# Side-chain recognition between a minibinder and a Rho-binding antiterminator

The target is the Rho-binding antiterminator from Pseudoalteromonas.

Target sequence: MAKLISCGLYDYFEIVCMRNSEVVVSLKNKQQFSGTAKALIHENGTEFLSLMQSDQTLVNINLTDVTILSACNNAIEHHNFSVSLI

Starting minibinder sequence: SRAERRLAEIAERILELAERGEPPPDEFFRELKKAIKDVLGMPNPSPRGLELALARARRVLRIFPGMVDEEFRNLMIRLKRLFERNNPNV

The predicted pose of the binder on its target:
């Protein structure tokens, strides 16, 4: 069974990847990850954000696990935002 | 940016069907190709409109890679270049 987030919410993830924004991603289990948004991946019906952490490791985050996406530290002020996915 | 909005709407219809597990008709992918061509032909594209259009089109083709023929691939390359011309990295 495919689990896709809404287009309106997905757009934020693609946009931060296209901008290579620094992001903070909060998950349903209360974990947080921070780093640079690098890519979106689709595998077997599941979509992931590939995030480059400060230690240069990549983490793949299932988009359906995300509760908050925040973009930060952009010189262009409106490129910084925080959006709730729940 | 009527052309950009139409592209985003067609992509949304395809994605809604995908979410429900329903195969999108081939007609919708033909409509998406046409919408991309229309955006490429716009004289004054919107930077934000192109960003959203590209985001939606990329998601569709990522979910449905079997629908990506040579024409689709070339259209997406051209759309990405148009986006980059209108959204320089600063």
């Amino acid at each position: 069974m495919a689990k896709l987030i809404s287009c309106g919410l997905y757009d934020y993830f693609e946009i931060v990847c296209m901008r290579n924004s620094e992001v903070v991603v909060s998950l349903k289990n209360k974990q947080q990850f921070s780093g640079t948004a690098k890519a979106l991946i689709h595998e077997n019906g599941t979509e992931f954000l590939s995030l480059m952490q400060s230690d240069q490791t990549l983490v793949n985050i299932n988009l359906t696990d995300v509760t908050i996406l925040s973009a930060c530290n952009n010189a262009i002020e409106h490129h910084n935002f925080s959006v709730s996915l729940i | 940016s009527r052309a950009e909005r139409r592209l985003a709407e067609i992509a949304e219809r395809i994605l809604e069907l995908a979410e429900r597990g329903e195969p999108p008709p081939d007609e919708f992918f033909r409509e998406l190709k046409k919408a991309i061509k229309d955006v490429l032909g716009m004289p004054n594209p919107s930077p934000r409109g192109l960003e959203l259009a590209l985001a939606r089109a990329r998601r569709v083709l990522r979910i449905f890679p079997g629908m990506v023929d040579e024409e689709f691939r070339n259209l997406m390359i051209r759309l990405k270049r148009l986006f980059e011309r209108n959204n320089p990295n600063v």

All structures and outcomes here are computed predictions, and none has been tested by experiment.

## The arginines of the binder's third helix

The first design changes binder arginine 59 to tryptophan. In the starting sequence, which serves as the baseline, this arginine hydrogen bonds to the backbone of target Ile5, lies against Tyr10 and forms a salt bridge with Glu47. Relative to the baseline, the replacement makes the predicted interaction far weaker. No reliable binding pose emerges, probably because a rigid, uncharged ring cannot reach the backbone and pair with the glutamate as arginine does.

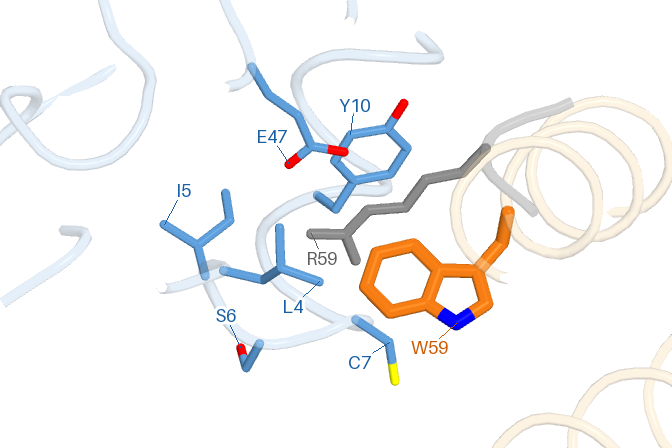
Arginine 59 to tryptophan near target Ile5, Tyr10 and Glu47, with the old side chain gray, the new one orange and target residues blue. The close-ups each come from a single predicted structure, whose polar contacts are dashed; the text goes by what most predictions agree on, which may be fewer bonds.

The next design combines glutamate 51 to isoleucine with arginine 59 to tyrosine. Binder Glu51 rests on target Ile15 and Met18 and pairs with Arg19. With both replacements included, the binder is expected to fall far short of the baseline. Its placement is uncertain, and since each change removes a salt bridge, this design cannot tell their effects apart.

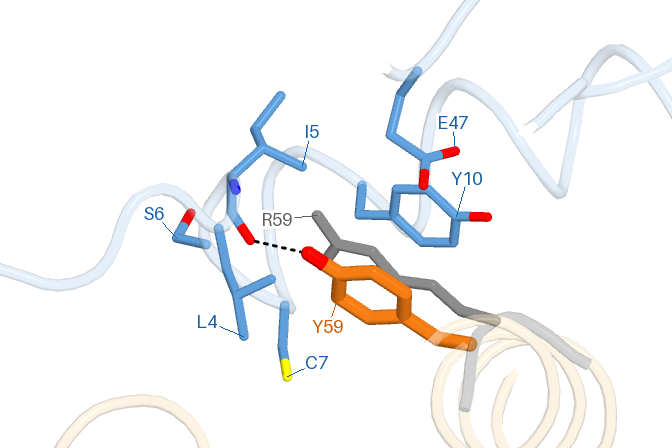
Arginine 59 to tyrosine near target Ile5, Tyr10 and Glu47.

Arginine 59 to tyrosine is then made alone, at the same site by target Ile5, Tyr10 and Glu47. Once it is introduced, the design becomes a much weaker binder in the prediction, again without a dependable pose. Tyrosine therefore suffices to explain the previous result, leaving isoleucine 51 unjudged. Its hydroxyl seems a poor substitute for a charged guanidinium group.

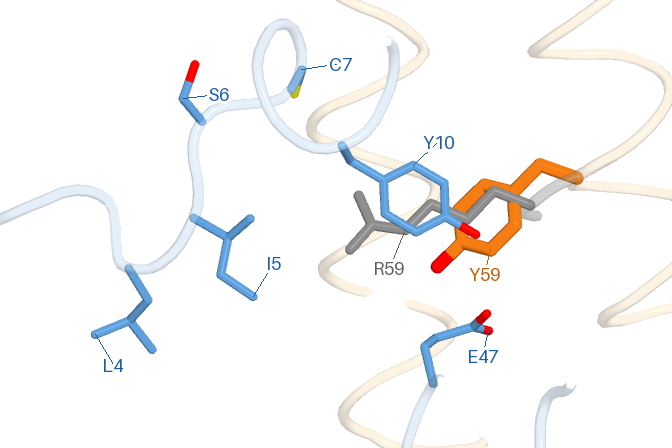
Arginine 59 to tyrosine as a single replacement, near target Tyr10 and Glu47.

Another design pairs leucine 52 to phenylalanine with arginine 62 to valine. Binder Leu52 touches target Asp11. Binder Arg62 hydrogen bonds to target Tyr10 and the Leu40 backbone, pairs with Glu14, and lies along Leu40, Ile41 and His42. Relative to the baseline, the pair makes the computed interaction much weaker, and the binder finds no clear position. Valine can make none of arginine's side-chain hydrogen bonds, a likely cause, although phenylalanine may contribute.

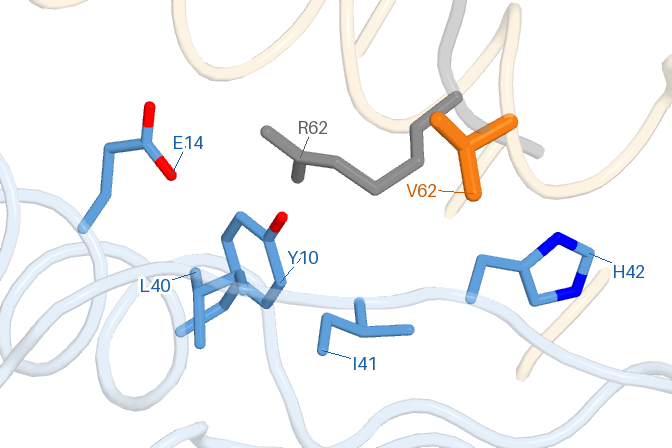
Arginine 62 to valine near target Tyr10, Glu14, Leu40 and His42.

## The first and third binder helices

Glutamate 12 to serine comes with arginine 58 to tyrosine. Binder Glu12 contacts target Cys7, and binder Arg58 forms a salt bridge with target Glu14. As long as both are included, the binder is predicted to underperform the baseline. The serine only grazes Cys7, the tyrosine lies against Glu14 and Met18, and binder Arg62 loses touch with target Ile41 and His42. The ring's contacts apparently do not repay the lost charge pair and other contacts.

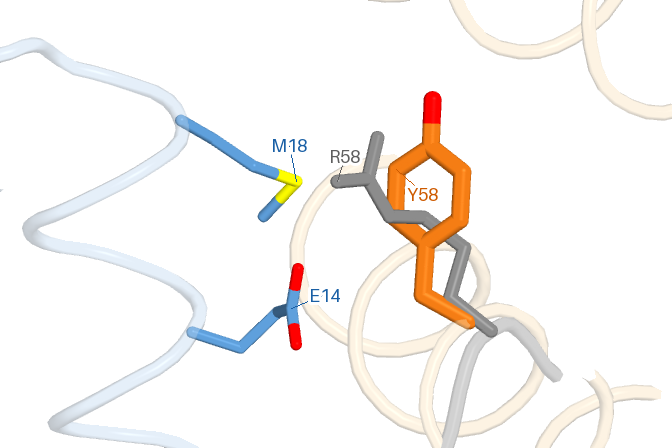
Arginine 58 to tyrosine beside target Glu14 and Met18.

Leucine 15 to glutamate is tried with arginine 62 to glutamine. Binder Leu15 touches target Cys7, while binder Arg62 links target Tyr10, Glu14 and Leu40. Once these are introduced, the modelled binding becomes far weaker, with no trustworthy pose. Glutamine can donate hydrogen bonds but is shorter than arginine and neutral, and the glutamate puts charge at a nonpolar contact. Either could be responsible.

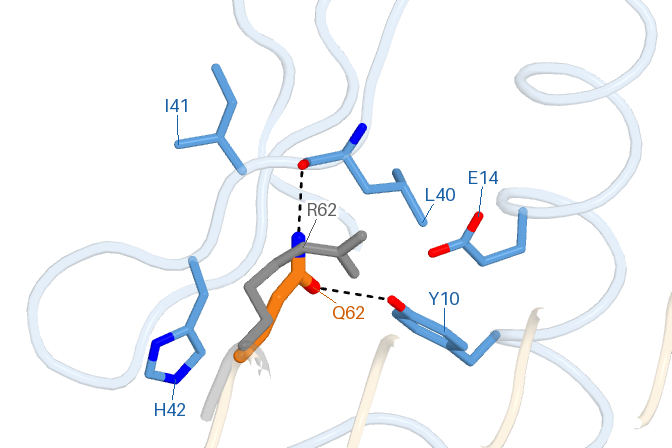
Arginine 62 to glutamine near target Tyr10, Glu14 and Leu40.

The following design changes arginine 56 to lysine. This binder arginine lies against target Cys7 and forms a salt bridge with Asp11. Relative to the baseline, lysine makes the predicted interaction far weaker, and the complex is no longer well defined. The positive charge remains, so the site probably depends on arginine's reach or its flat group of hydrogen-bond donors.

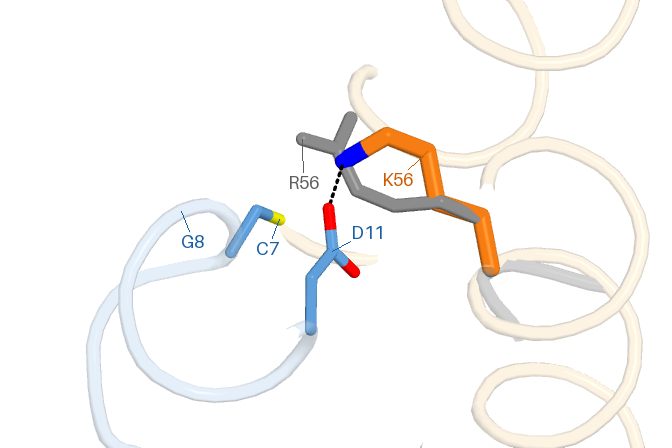
Arginine 56 to lysine near target Cys7, Gly8 and Asp11.

Alanine 18 to glutamate is combined with arginine 59 to methionine. Binder Ala18 just brushes target Leu4, and binder Arg59 engages target Ile5, Tyr10 and Glu47. With these included, the binder is expected to trail the baseline. It adopts a different pose, in which neither new residue keeps a lasting target contact. Methionine is flexible but uncharged, which fits a need for arginine's polar tip here, though the glutamate's effect is not separated.

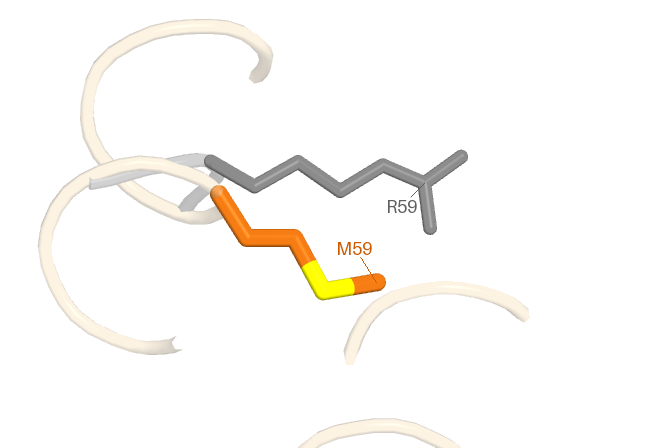
Arginine 59 to methionine, with the old binder laid onto the new pose and no target residue close enough to draw.

Arginine 56 to tryptophan revisits the binder's contact with target Cys7 and Asp11. Once it is introduced, the design becomes a far weaker binder by prediction, and its position is unresolved. Neither lysine's charge nor tryptophan's flat surface appears sufficient, whereas arginine offers both features.

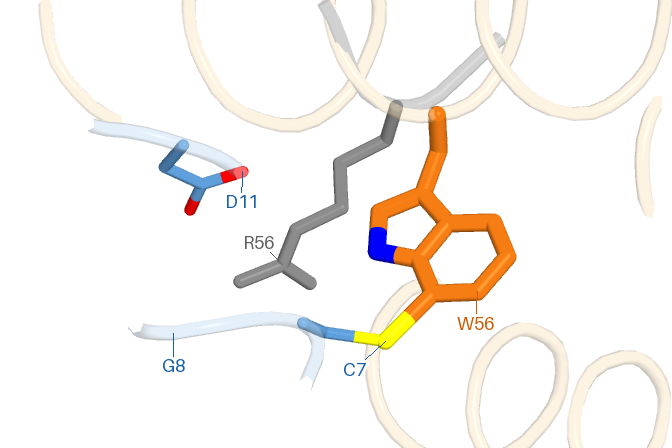
Arginine 56 to tryptophan near target Cys7, Gly8 and Asp11.

Next, arginine 62 to histidine alters the binder residue that spans target Tyr10, Glu14 and Leu40 through His42. Relative to the baseline, it makes the computed interaction weaker. The histidine touches only target His42, which binder Ile63 no longer contacts. A pose survives, but the short ring probably cannot reach arginine's polar partners.

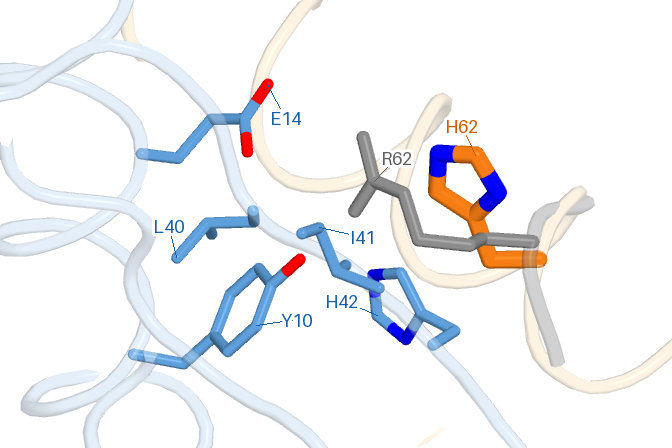
Arginine 62 to histidine near target Tyr10, Glu14, Leu40 and His42.

Arginine 58 to lysine accompanies arginine 59 to phenylalanine. The original residues pair with target Glu14 and Glu47, respectively. As long as both replacements are included, the binder is predicted to lag far behind the baseline, without a credible pose. This matches the other aromatic replacements at position 59, so it says little about lysine at 58.

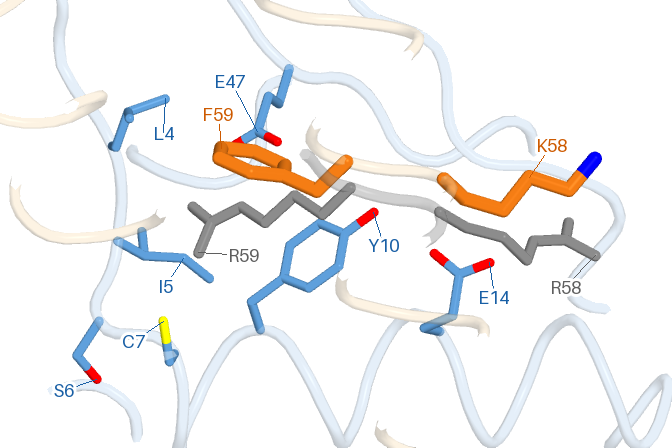
Arginine 59 to phenylalanine and arginine 58 to lysine, laid onto the baseline pose near target Tyr10, Glu14 and Glu47.

## Around target Met18 and the binder's tail

One design joins phenylalanine 28 to leucine with glutamate 51 to alanine. Binder Phe28, in the second helix, has no regular target contact, whereas binder Glu51 touches target Ile15, Met18 and Arg19. Once the pair is introduced, the design becomes a tighter binder in the prediction, and both replacements enter the baseline.

Leu28 stays out of the interface and Ala51 only skims target Met18. In the binder's tail, however, Asn89 now meets target Ile76, and Val90 meets target Met18 and Arg19. Removing the glutamate may make room for the tail, or the leucine may adjust the fold. Neither can be credited alone, but the salt bridge to Arg19 appears dispensable.

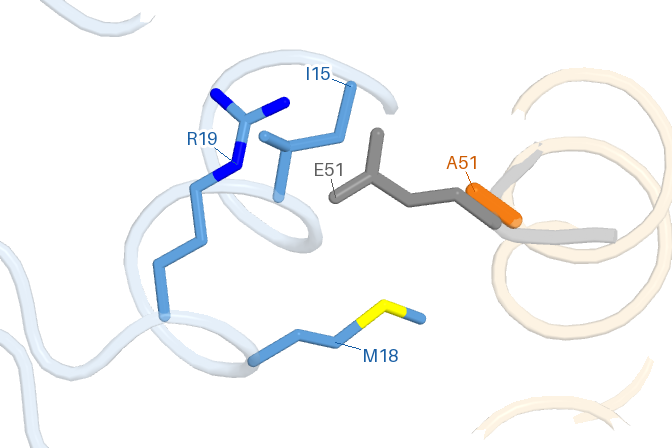
Glutamate 51 to alanine near target Ile15, Met18 and Arg19.

On this baseline, leucine 54 to phenylalanine changes a binder residue that rests against target Met18. The replacement makes the predicted interaction weaker. The ring keeps no steady hold on the target, binder Arg62 loses its hydrogen bond and packing with target Leu40, and binder Asn89 leaves target Ile76. Such scattered losses suggest that the bulkier residue disturbs the seating of the helix.

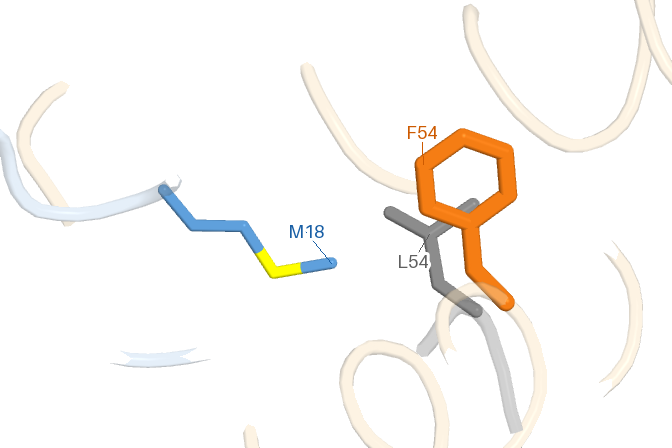
Leucine 54 to phenylalanine near target Met18.

Leucine 54 to phenylalanine is then paired with arginine 58 to leucine, altering the binder's contacts with target Met18 and Glu14. With both included, the binder is expected to underperform the baseline by a wide margin. Neither new residue engages the target consistently, and the same Leu40 and Ile76 contacts disappear. The decline exceeds that with phenylalanine alone, pointing to an added cost from losing the Glu14 salt bridge.

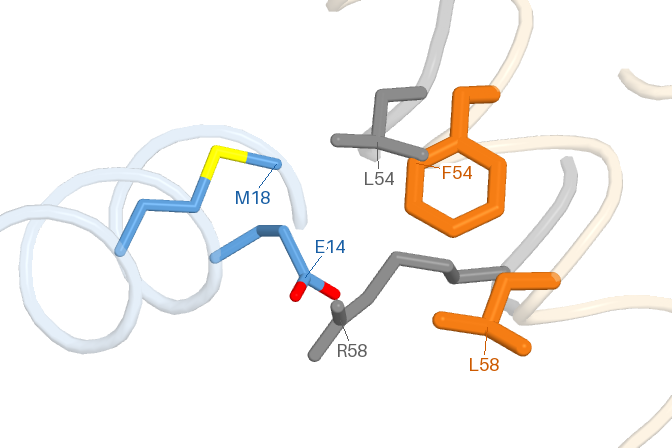
Arginine 58 to leucine and leucine 54 to phenylalanine near target Glu14 and Met18.

Arginine 59 to tryptophan returns with isoleucine 63 to asparagine. Binder Arg59 reaches target Ile5, Tyr10 and Glu47, and binder Ile63 touches target Leu4 and His42. Once both are introduced, predicted binding becomes far weaker and no pose is convincing. Tryptophan did as much alone on the starting sequence, so the asparagine's effect is unknown.

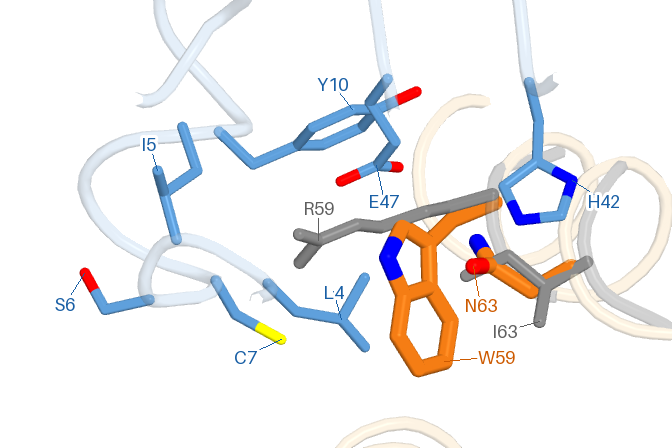
Arginine 59 to tryptophan and isoleucine 63 to asparagine, laid onto the baseline pose near target Leu4, Tyr10, His42 and Glu47.

Phenylalanine 29 to isoleucine is made with asparagine 89 to aspartate. Binder Phe29 lies outside the interface, and binder Asn89 touches target Ile76. Relative to the baseline, the pair makes the computed interaction stronger, and both are carried forward. Neither new residue holds a persistent target contact here. Instead, binder Glu19 gains a hydrogen bond to the backbone of target Leu4, while binder Ile63 loses contact with that leucine. A small repositioning may be involved, but the contacts do not reveal which replacement helps.

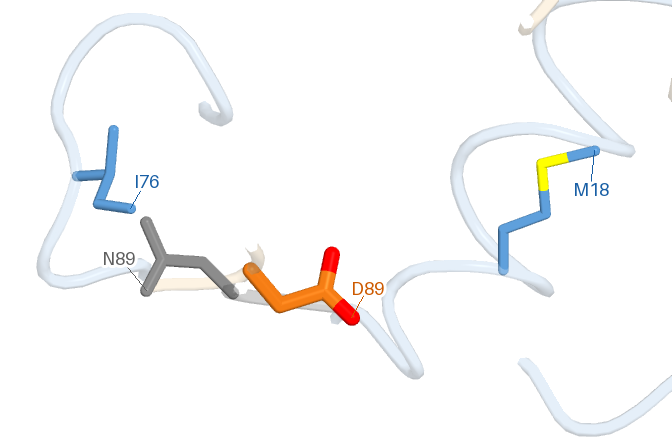
Asparagine 89 to aspartate near target Met18 and Ile76.

## From target His42 to the helix carrying Glu14

Isoleucine 63 to lysine changes a binder residue that now rests on target His42. As long as lysine is included, the binder is predicted to fall far below the baseline. The pose shifts and the lysine barely reaches His42. Binder Arg58 gains contact with target Met18, but binder Glu19 and Arg59 lose their hydrogen bonds to the target backbone at Leu4 and Ile5. The compact, nonpolar isoleucine probably helps keep these partners aligned.

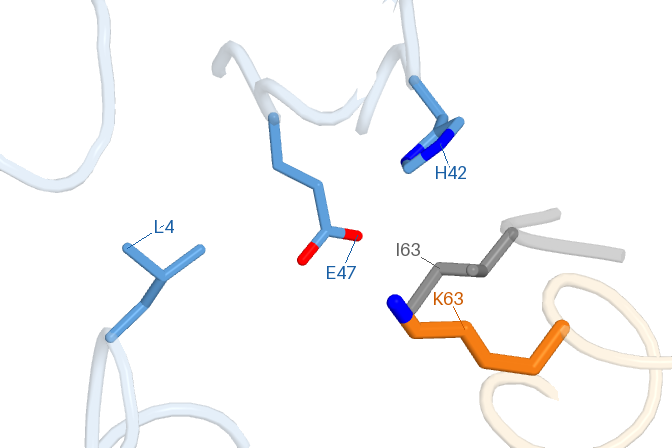
Isoleucine 63 to lysine near target Leu4, His42 and Glu47.

Arginine 58 to tyrosine is now made alone, at the binder's salt bridge with target Glu14. Once it is introduced, the design becomes a much weaker binder in the model. The tyrosine makes only glancing contact with Glu14. As with leucine at this position, the likely cost is the missing positive charge.

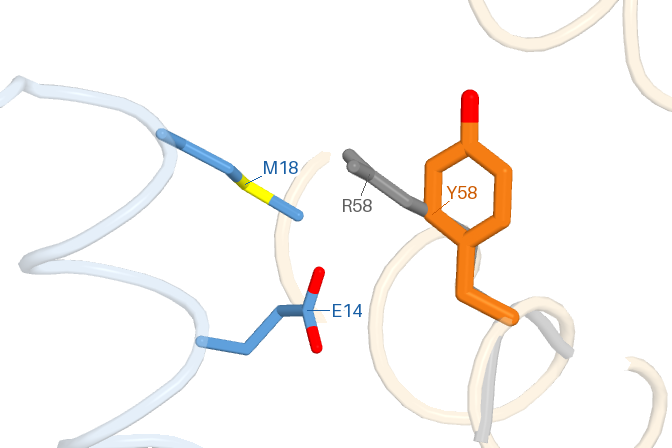
Arginine 58 to tyrosine as a single replacement, near target Glu14 and Met18.

Alanine 51 to phenylalanine changes a binder residue that only skims target Met18. Relative to the baseline, it makes the predicted interaction far stronger, and it is kept. The ring lies across target Asp11, Glu14, Ile15 and Met18, while binder Leu52 gives up its contact with Asp11. Phenylalanine probably covers nonpolar surface on the target helix that alanine leaves open, including the carbon portions of the acidic side chains.

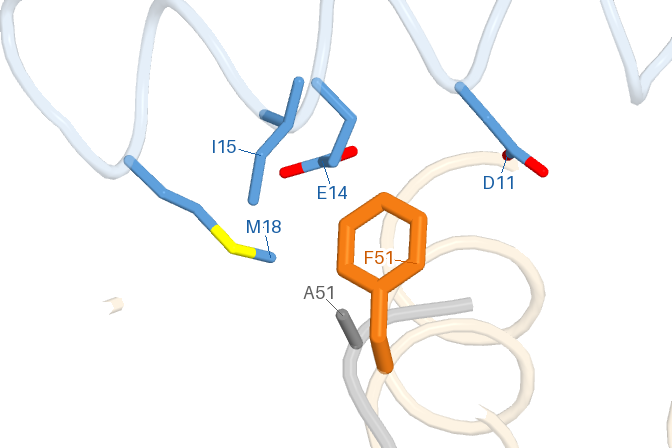
Alanine 51 to phenylalanine near target Asp11, Glu14, Ile15 and Met18.

## The whole interface

This last design is the best overall, with a confidently modelled interface and far stronger predicted binding than the start. It carries Leu28, Ile29, Phe51 and Asp89, and in this complex binder Asp89 does touch target Ile76.

Its sequence: SRAERRLAEIAERILELAERGEPPPDELIRELKKAIKDVLGMPNPSPRGLFLALARARRVLRIFPGMVDEEFRNLMIRLKRLFERNNPDV

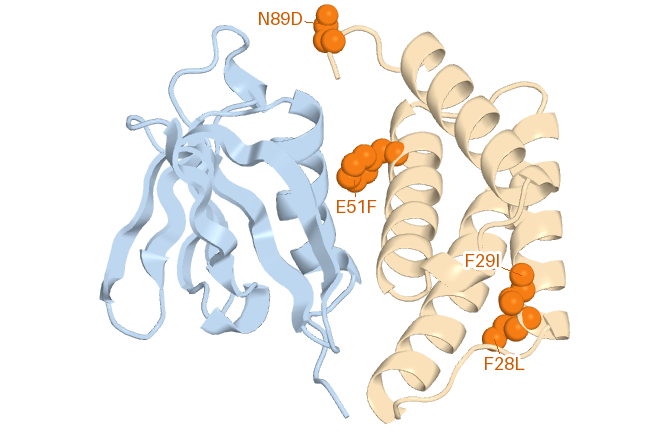
The whole final complex, with the target pale blue, the binder pale orange and side chains that differ from the start as orange spheres.

The predictions favor arginine at binder positions 56, 58, 59 and 62. Arg56 pairs with target Asp11, Arg58 and Arg62 with Glu14, and Arg59 with Glu47. Arg59 and Arg62 also contact target Tyr10 and hydrogen bond to the target backbone, as binder Glu19 does at Leu4. Aromatic or neutral substitutes for these arginines are disfavored, as is even lysine at 56.

Around this charged network, the predictions favor nonpolar side chains of suitable size: phenylalanine at 51 over target Ile15 and Met18, leucine at 54 against Met18, and isoleucine at 63 against His42. Binder Phe83 and Val90 add further contact with target Met18. Phenylalanine at 54 and lysine at 63 are best avoided. Aromatic bulk is predicted to help where it covers open surface and leaves the arginines' contacts intact.